Mutations in a minibinder against an Aliagarivorans META domain-containing protein

The target was a META domain-containing protein from Aliagarivorans, and the sequence used may represent a single domain of it.

Target sequence: MSNIARFLSISAAFLLGACASTQDSHADLDSSRWYMTGEHYRIADIALPAFTLEKQGDDYKIAGTTGCNEFFASAAVSGDKLTVTTPLAMTRKACGEMSYQIELEFTQALEEGLTLVDGQWQLSNGAVMARVPSSN

The site comprised target strand residues Q56, D59, K61, F72, A73 and S74, together with a loop stretch running through T86, P87, L88, A89, M90, T91, R92 and K93. The binder was a 66-residue miniprotein that initially had no reliably modelled position on the target.

Starting binder sequence: EIYIDDEGEDDEIYISSRDPEDLDERIIRLFEESFNHDDYYVVLEGEYYDDDDGRYYLVFKLRRRQ

Predicted complex (target, then binder):
Amino acid sequence: MSNIARFLSISAAFLLGACASTQDSHADLDSSRWYMTGEHYRIADIALPAFTLEKQGDDYKIAGTTGCNEFFASAAVSGDKLTVTTPLAMTRKACGEMSYQIELEFTQALEEGLTLVDGQWQLSNGAVMARVPSSN
Amino acid sequence: EIYIDDEGEDDEIYISSRDPEDLDERIIRLFEESFNHDDYYVVLEGEYYDDDDGRYYLVFKLRRRQ
Repeated sequence: MSNIARFLSISAAFLLGACASTQDSHADLDSSRWYMTGEHYRIADIALPAFTLEKQGDDYKIAGTTGCNEFFASAAVSGDKLTVTTPLAMTRKACGEMSYQIELEFTQALEEGLTLVDGQWQLSNGAVMARVPSSN
Repeated sequence: EIYIDDEGEDDEIYISSRDPEDLDERIIRLFEESFNHDDYYVVLEGEYYDDDDGRYYLVFKLRRRQ
């Protein structure tokens, strides 16, 4: 008598646990665009890194510019962390000295992972990627 | 580190790395998916090692859909 009721109750509890939809709080990252803000380097007239995220199955394609070269990779987002899951593929344009330094620091930070803090990706070197508004 | 080059034939794209393990199915699939459009796609057609720069190369050929 009671043994049958125990087995049925277990299945119902797992359905309530499906509130894992809170892990989907970042589900709007698809087609999102991000740019590095100017506070960290404070250098005029130098292009800074920027990228987009495009959902591809369970992962994302991250693609953009280092300020000098174009790059892309696969990435995963888990919680507040964005990590690349493939090596970066990148063009080999010659960069000015400062642009090359920014590129090195940016690509290193991507490989270490970005952390979402107050709606911005924080890089390990202290730089910040802000979201381009998806207004209207 | 994977480098992307298009300096060869007009319809070829090269990717290269010093570490051949960088050029595995994950990166190949990423390239094929990224270049898959209504009008064209890419096919992996060759691979070679270049003694001059110490890098392994994959050669993708651009194909037109018709």

All structures and outcomes described here came from computation, and no affinity was measured. Each variant was built from and compared with the best design so far, called the reference. Mutations always refer to the binder.

Variant 1. E1M/F35Y changed the binder's N-terminal residue and an aromatic residue in its first helix. Without a reliable starting pose, neither had contacts that could be assigned. The pair gave a large predicted gain and became the reference. M1 grazed target L88, while Y35 made no persistent contact with the target. A nonpolar side chain plausibly suited the neighboring leucine better than a charged glutamate, although the two mutations could not be credited separately.

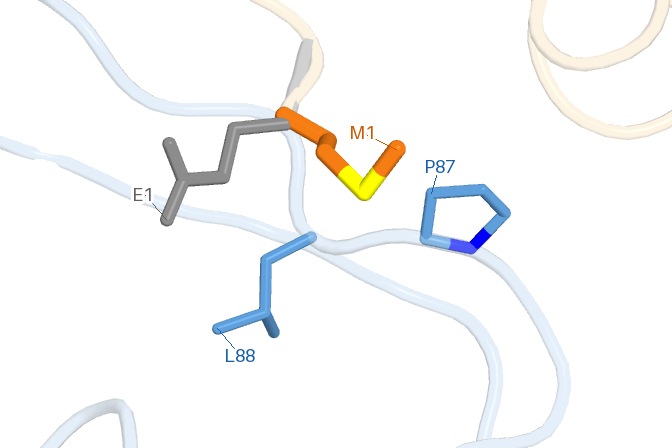
E1M is shown near target P87 and L88, with the old side chain in gray, the new one in orange and target residues in blue. Here and below, any dashes link polar atoms that lie close in one sampled model; the text goes by what most predictions agree on, which may be fewer bonds.

Variant 2. E7A/F31Y altered binder loop residue E7, which lightly touched target K93, and helix residue F31, which packed against target F72. This variant was predicted to bind much worse and was discarded. A7 had no lasting target contact, whereas Y31 still lay against F72. Removing an acid near a lysine may have been costly, as may adding a hydroxyl to a nonpolar contact, where it could lack a hydrogen-bond partner.

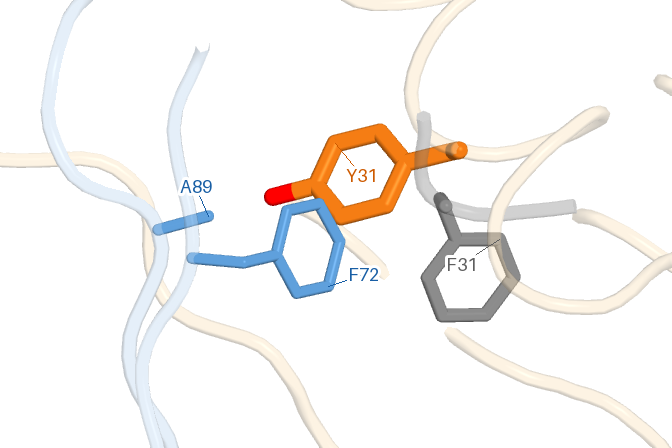
F31Y is shown with target F72 and A89.

Variant 3. M1A/I27L shortened the residue beside target L88 and replaced a helix isoleucine that brushed target F72, T86 and P87. A large predicted loss followed, and the reference was kept. L27 packed against F72, but A1 no longer held contact with the target, and binder I2 lost its backbone hydrogen bond to L88. The N-terminus may have loosened from the target loop, through either the smaller side chain or a shift in helix packing.

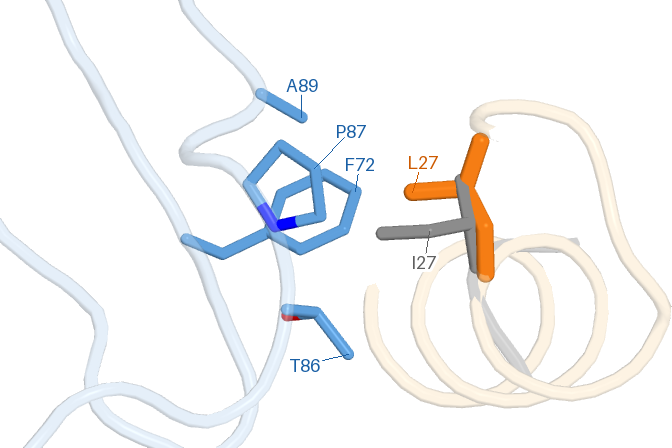
I27L is shown with target F72, T86, P87 and A89.

Variant 4. D6N/L30M neutralized a loop aspartate in marginal contact with target T91 and replaced a helix leucine that rested on target K61, F72, A73 and S74. Predicted binding was essentially unchanged, so neither mutation was retained. N6 lost the T91 contact, M30 kept all its partners except K61, and binder S34 stopped packing against F72. Binder R55 also no longer lay near target R92, and relief of that like-charge approach may have balanced the lost packing.

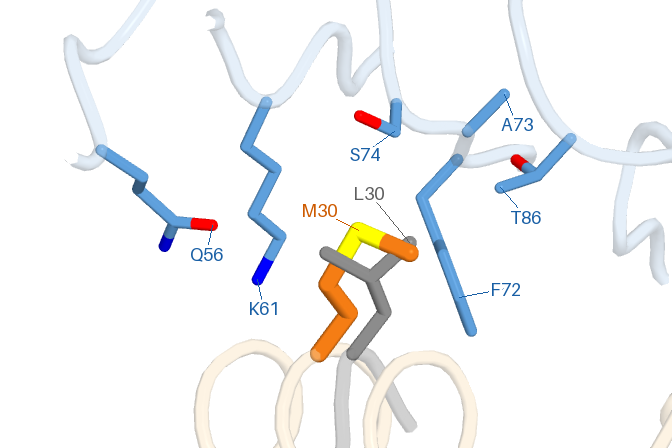
L30M is shown with target Q56, K61, F72, A73, S74 and T86.

Variant 5. Y3R/E7D replaced a first-strand tyrosine that packed against target R92 and shortened the acid beside target K93. The combination was computed to be strongly unfavorable and was dropped. R3 still packed against R92 but brought a positive charge close to it, and D7 made no stable target contact. Binder S34 left F72, and binder R55 no longer approached R92. Repulsion between R3 and R92 was a plausible cause, though the shorter acid may have contributed.

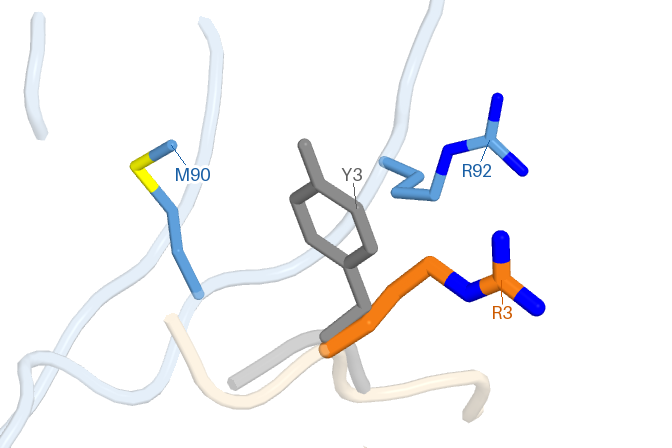
Y3R is shown with target M90 and R92.

Variant 6. R26V/S34A changed two helix residues, R26 lying against target T86 and S34 against target F72. Neither a gain nor a loss was predicted, and the reference stood. V26 and A34 preserved those packing contacts, and binder E33 gained a salt bridge with target K61. Small nonpolar side chains appeared adequate in this combination, but the added ion pair brought no net predicted benefit.

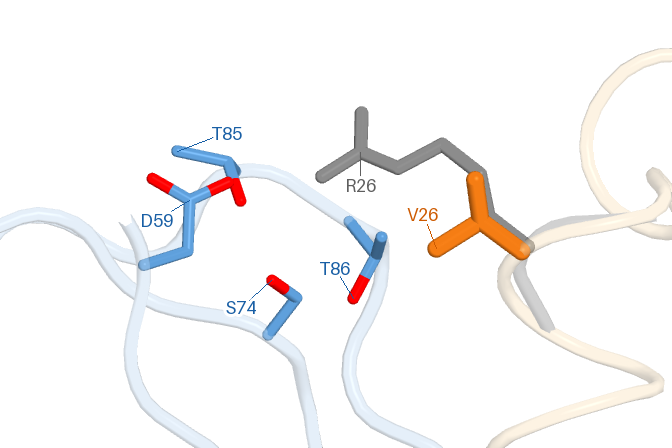
R26V is shown with target D59, S74, T85 and T86.

Variant 7. M1N placed a polar amide at the N-terminus, where methionine had grazed target L88. The variant was predicted to bind worse and was not kept. N1 also touched L88 lightly, so the contacts alone did not explain the difference. Because this mutation was made singly, it supported a preference for methionine, perhaps because a longer, nonpolar side chain better complemented the leucine.

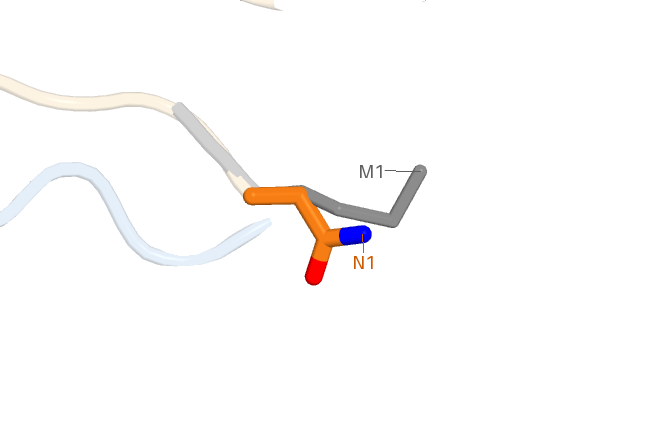
M1N is shown with the old binder laid onto the new pose and no target residue close enough to draw.

Variant 8. I2V trimmed a binder residue that packed against target P87 and A89 and formed backbone hydrogen bonds with target L88 and M90. The result was a predicted gain, and this design became the reference. V2 kept those hydrogen bonds and the A89 contact but no longer packed against P87. Valine, like isoleucine, is beta-branched and favors an extended backbone, and its smaller size may have let the chains pair more comfortably.

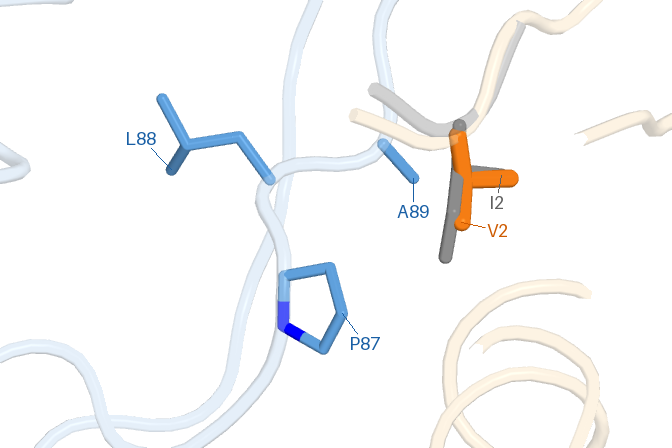
I2V is shown with target P87, L88 and A89.

Variant 9. L30M/G54E changed the leucine covering target K61, F72, A73 and S74, along with a fourth-strand glycine that had no regular target contact. Computed binding stayed about level, and the pair was not adopted. M30 kept the leucine's partners and added a backbone hydrogen bond to K61, while E54 remained uninvolved. Binder E33 gained a salt bridge with K61, but binder S34 lost its packing on F72, so the changes may have offset each other.

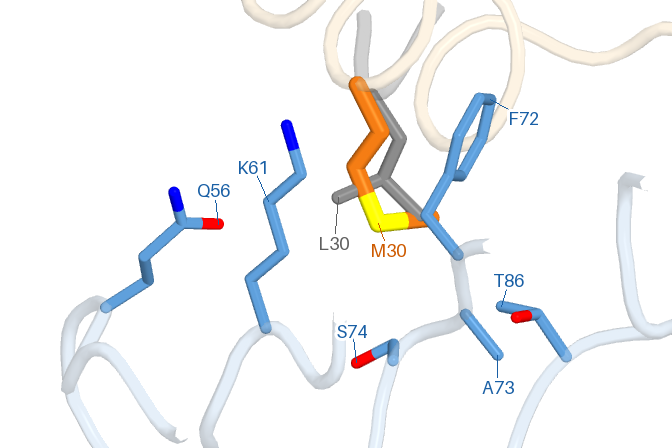
L30M is shown with target Q56, K61, F72, A73, S74 and T86.

Variant 10. R26E/F31L reversed the charge of a helix residue that packed against target T86 and hydrogen-bonded to the T85 backbone, and replaced the phenylalanine against target F72. This design was predicted to bind better and took over as the reference. E26 kept the T86 contact and hydrogen-bonded to target S74, despite lying near the similarly charged target D59. L31 still packed against F72, and binder R29 gained a hydrogen bond to target Q56. The new polar contacts or a better-fitting leucine could have been responsible, as neither mutation was tested alone.

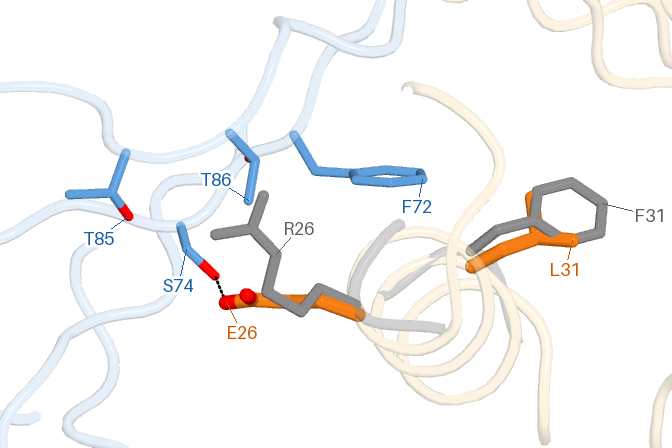
R26E and F31L are shown with target F72, S74, T85 and T86.

Variant 11. S34F/L44P replaced a serine that now hydrogen-bonded to target K61 as well as packing against F72, and a third-strand leucine with no consistent target contact. The computation gave a large loss, and the variant was rejected. No reliable pose remained. Proline lacks the backbone amide hydrogen used in strand pairing and may have disturbed the binder's sheet, while phenylalanine could not have supplied the serine's side-chain hydrogen bond.

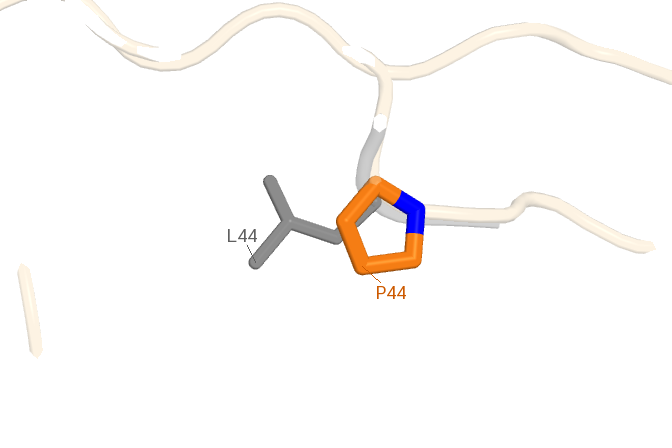
L44P is shown with the variant laid onto the earlier design's pose and no target residue close enough to draw.

Variant 12. L30M was made alone, at the leucine contacting target K61, F72, A73 and S74. It was computed to be unfavorable, so leucine stayed. M30 kept those contacts, reached T86 and made a backbone hydrogen bond to K61, but binder I27 lost its packing against target A89. The longer, more flexible side chain may have shifted the helix, an effect that could have been masked in variants 4 and 9.

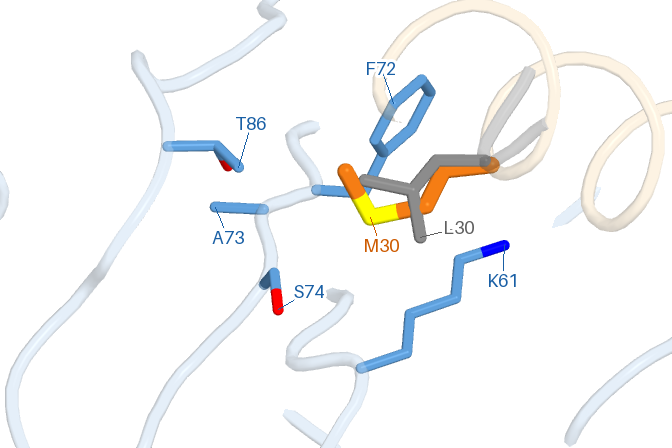
L30M is shown with target K61, F72, A73, S74 and T86, with the old binder laid onto the new pose.

Variant 13. E12R/L30M combined the same leucine replacement with a charge reversal in the binder's second strand, where E12 did not steadily touch the target. Predicted binding matched the reference, which was retained. R12 made no steady contact either. M30 packed against target K61, F72 and A73 and formed a backbone hydrogen bond to K61, and binder R55 no longer sat near target R92. Comparison with variant 12 suggested that E12R compensated indirectly, by an uncertain mechanism.

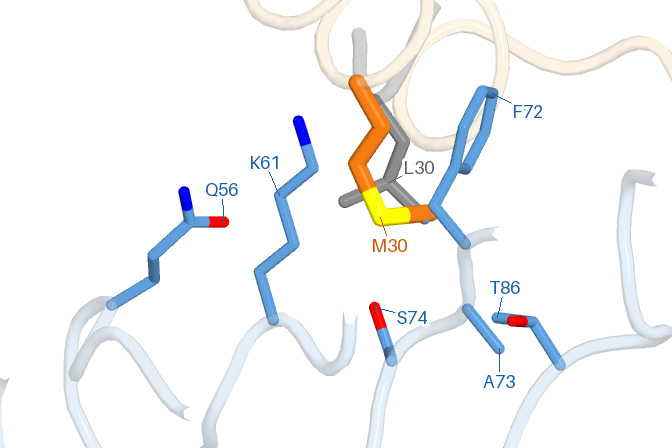
L30M is shown with target Q56, K61, F72, A73, S74 and T86.

Variant 14. V2Y/Y3P changed the valine that touched target A89 and paired through its backbone with L88 and M90, together with the tyrosine against target R92. A large loss was predicted, and both mutations were set aside. The binder could no longer be placed with confidence. Tyrosine may have been too bulky at position 2, and proline would both remove the aromatic contact with R92 and restrict the backbone within the pairing segment.

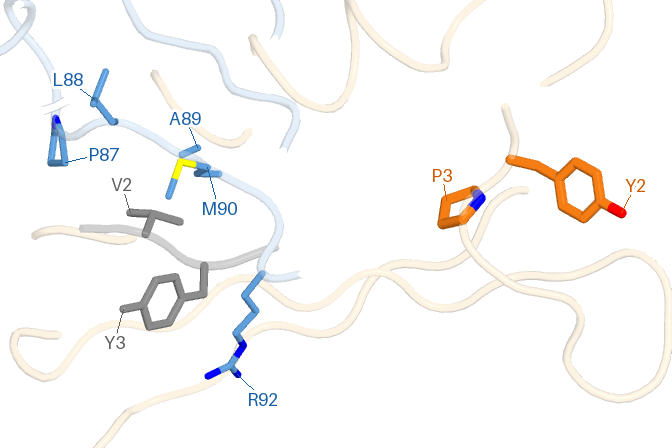
V2Y and Y3P are shown with target P87, L88, A89, M90 and R92, with the variant laid onto the earlier design's pose.

Variant 15. L30M/S34F changed two helix residues that both contacted target K61 and F72. The pair was predicted to bind worse and was not carried forward. M30 packed against target F72, A73, S74 and T86, and F34 against target E70 and F72. Neither retained K61, and binder R29 lost its hydrogen bond to Q56. Added packing apparently did not replace these polar contacts, although L30M alone had also given a predicted loss. The survival of a pose with F34 pointed toward L44P as the more disruptive mutation in variant 11.

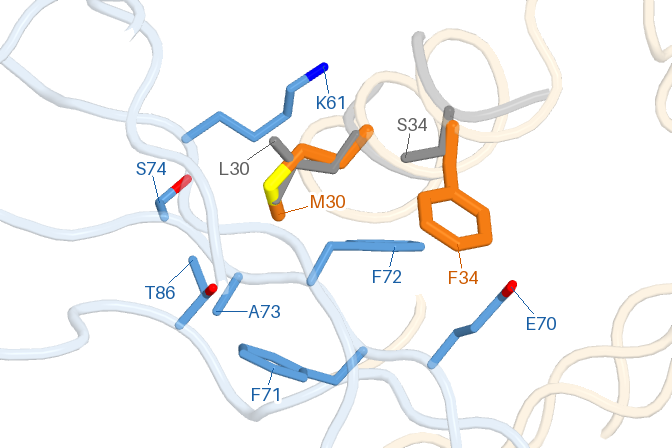
L30M and S34F are shown with target K61, E70, F71, F72, A73, S74 and T86.

Variant 16. L62R introduced a charge in the binder's fourth strand, at a leucine with no sustained target contact. This single mutation produced a large predicted loss and was discarded. R62 did not engage the target either, but the binder adopted a different pose. The leucine may have supported the binder's own hydrophobic packing, which arginine could have disturbed.

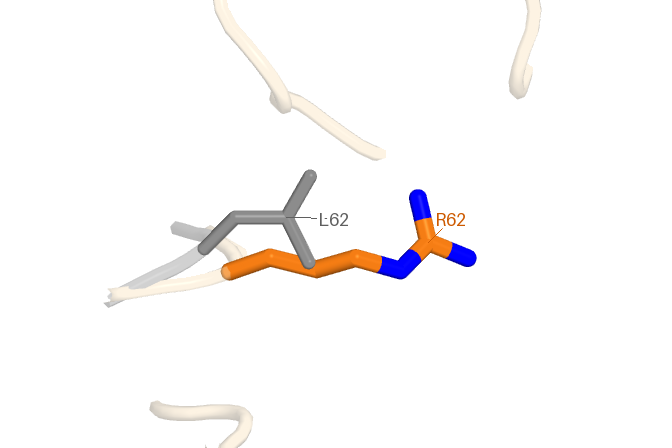
L62R is shown with the old binder laid onto the new pose and no target residue close enough to draw.

Variant 17. D6F replaced the loop aspartate that brushed target T91 with an aromatic residue. No appreciable change in binding was predicted, and D6 remained. F6 likewise only skimmed T91. Together with variant 4, this suggested a peripheral position that required no charge and offered little surface for a larger side chain to cover.

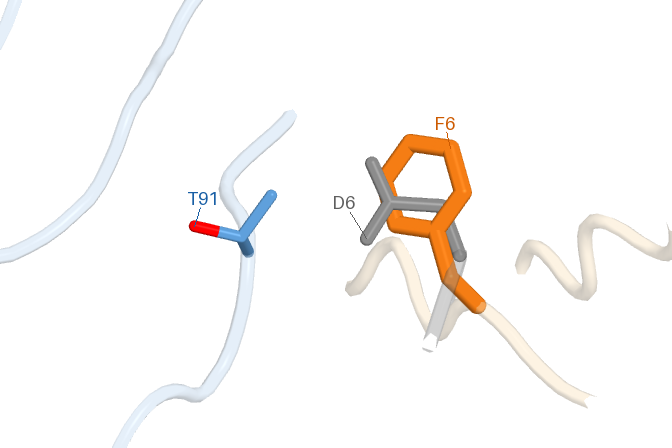
D6F is shown with target T91.

Variant 18. D5E/E7L lengthened the first-strand acid that formed a salt bridge with target R92 and removed the acid near target K93. The variant was computed to be highly unfavorable, leaving the reference in place. E5 kept the salt bridge and also packed against R92, while L7 had no stable target contact. Every replacement of E7 had now accompanied a large predicted loss, suggesting that both its charge and its reach mattered, although it was never mutated alone.

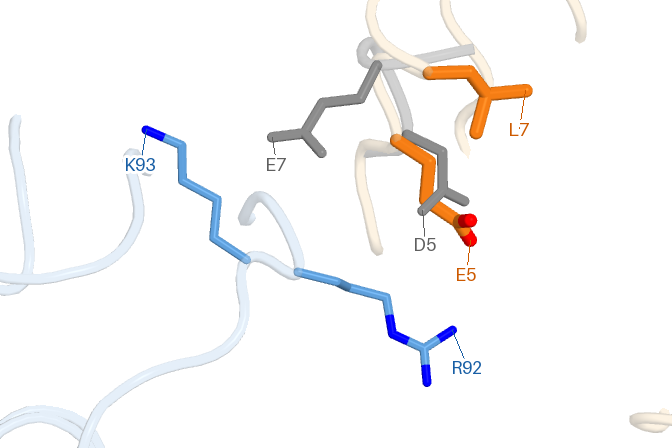
D5E and E7L are shown with target R92 and K93.

Variant 19. G8D/H37E introduced acids at two binder loop positions, neither in regular contact with the target. The prediction was neutral, and the reference was kept. D8 and E37 also made no lasting contacts, so the added charges probably lay too far from target partners to matter.

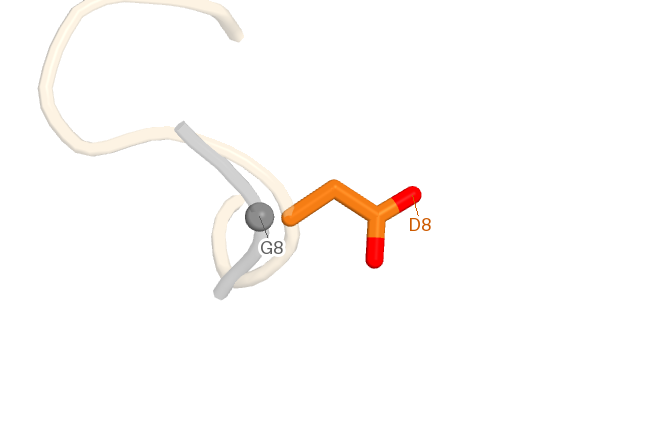
G8D is shown with no target residue close enough to draw.

The best design overall was variant 10, which carried E1M/I2V/R26E/F31L/F35Y relative to the start. It was predicted to bind far better than the starting design and had a confidently modelled interface.

Final binder sequence: MVYIDDEGEDDEIYISSRDPEDLDEEIIRLLEESYNHDDYYVVLEGEYYDDDDGRYYLVFKLRRRQ

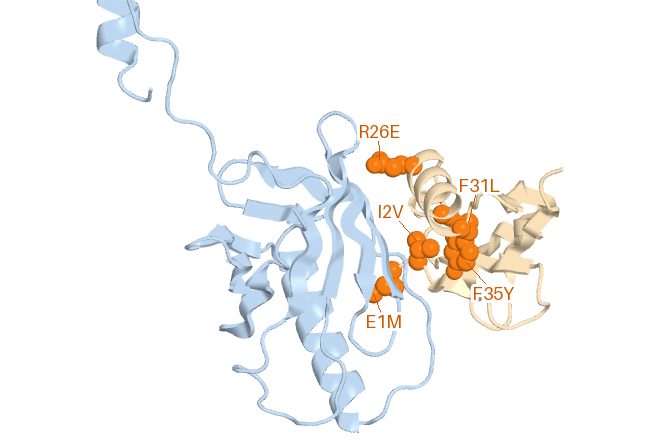
The whole final complex is shown with the target in pale blue, the binder in pale orange and side chains that differ from the start as orange spheres.

Against the target loop, the predictions favored an extended binder segment, with the backbone of V2 hydrogen-bonded to target L88 and M90 and that of I4 to M90. The favored side chains were methionine at position 1 against L88 and M90, and a small beta-branched residue at position 2 against A89. Binder I4, which was never varied, packed against F72, A89, M90 and T91. At the basic end of the loop, the predictions supported keeping binder Y3 and D5 against target R92 and, more tentatively, E7 near K93.

Against the target strands, the predictions favored a helix with a nonpolar center and polar edges. Binder L30 and L31 covered target F72, with I27 against A89 and the preceding loop's D22 against P87. Around them, binder E26 hydrogen-bonded to target S74, R29 and E33 to Q56, and S34 to K61, which also formed a salt bridge with E33. The predictions argued against a small or polar residue at position 1, methionine at position 30 and a charge in place of L62. With less certainty, because these came from paired mutations, they also disfavored arginine at position 3, bulky residues at positions 2 and 34, tyrosine at position 31 and proline in the binder's strands.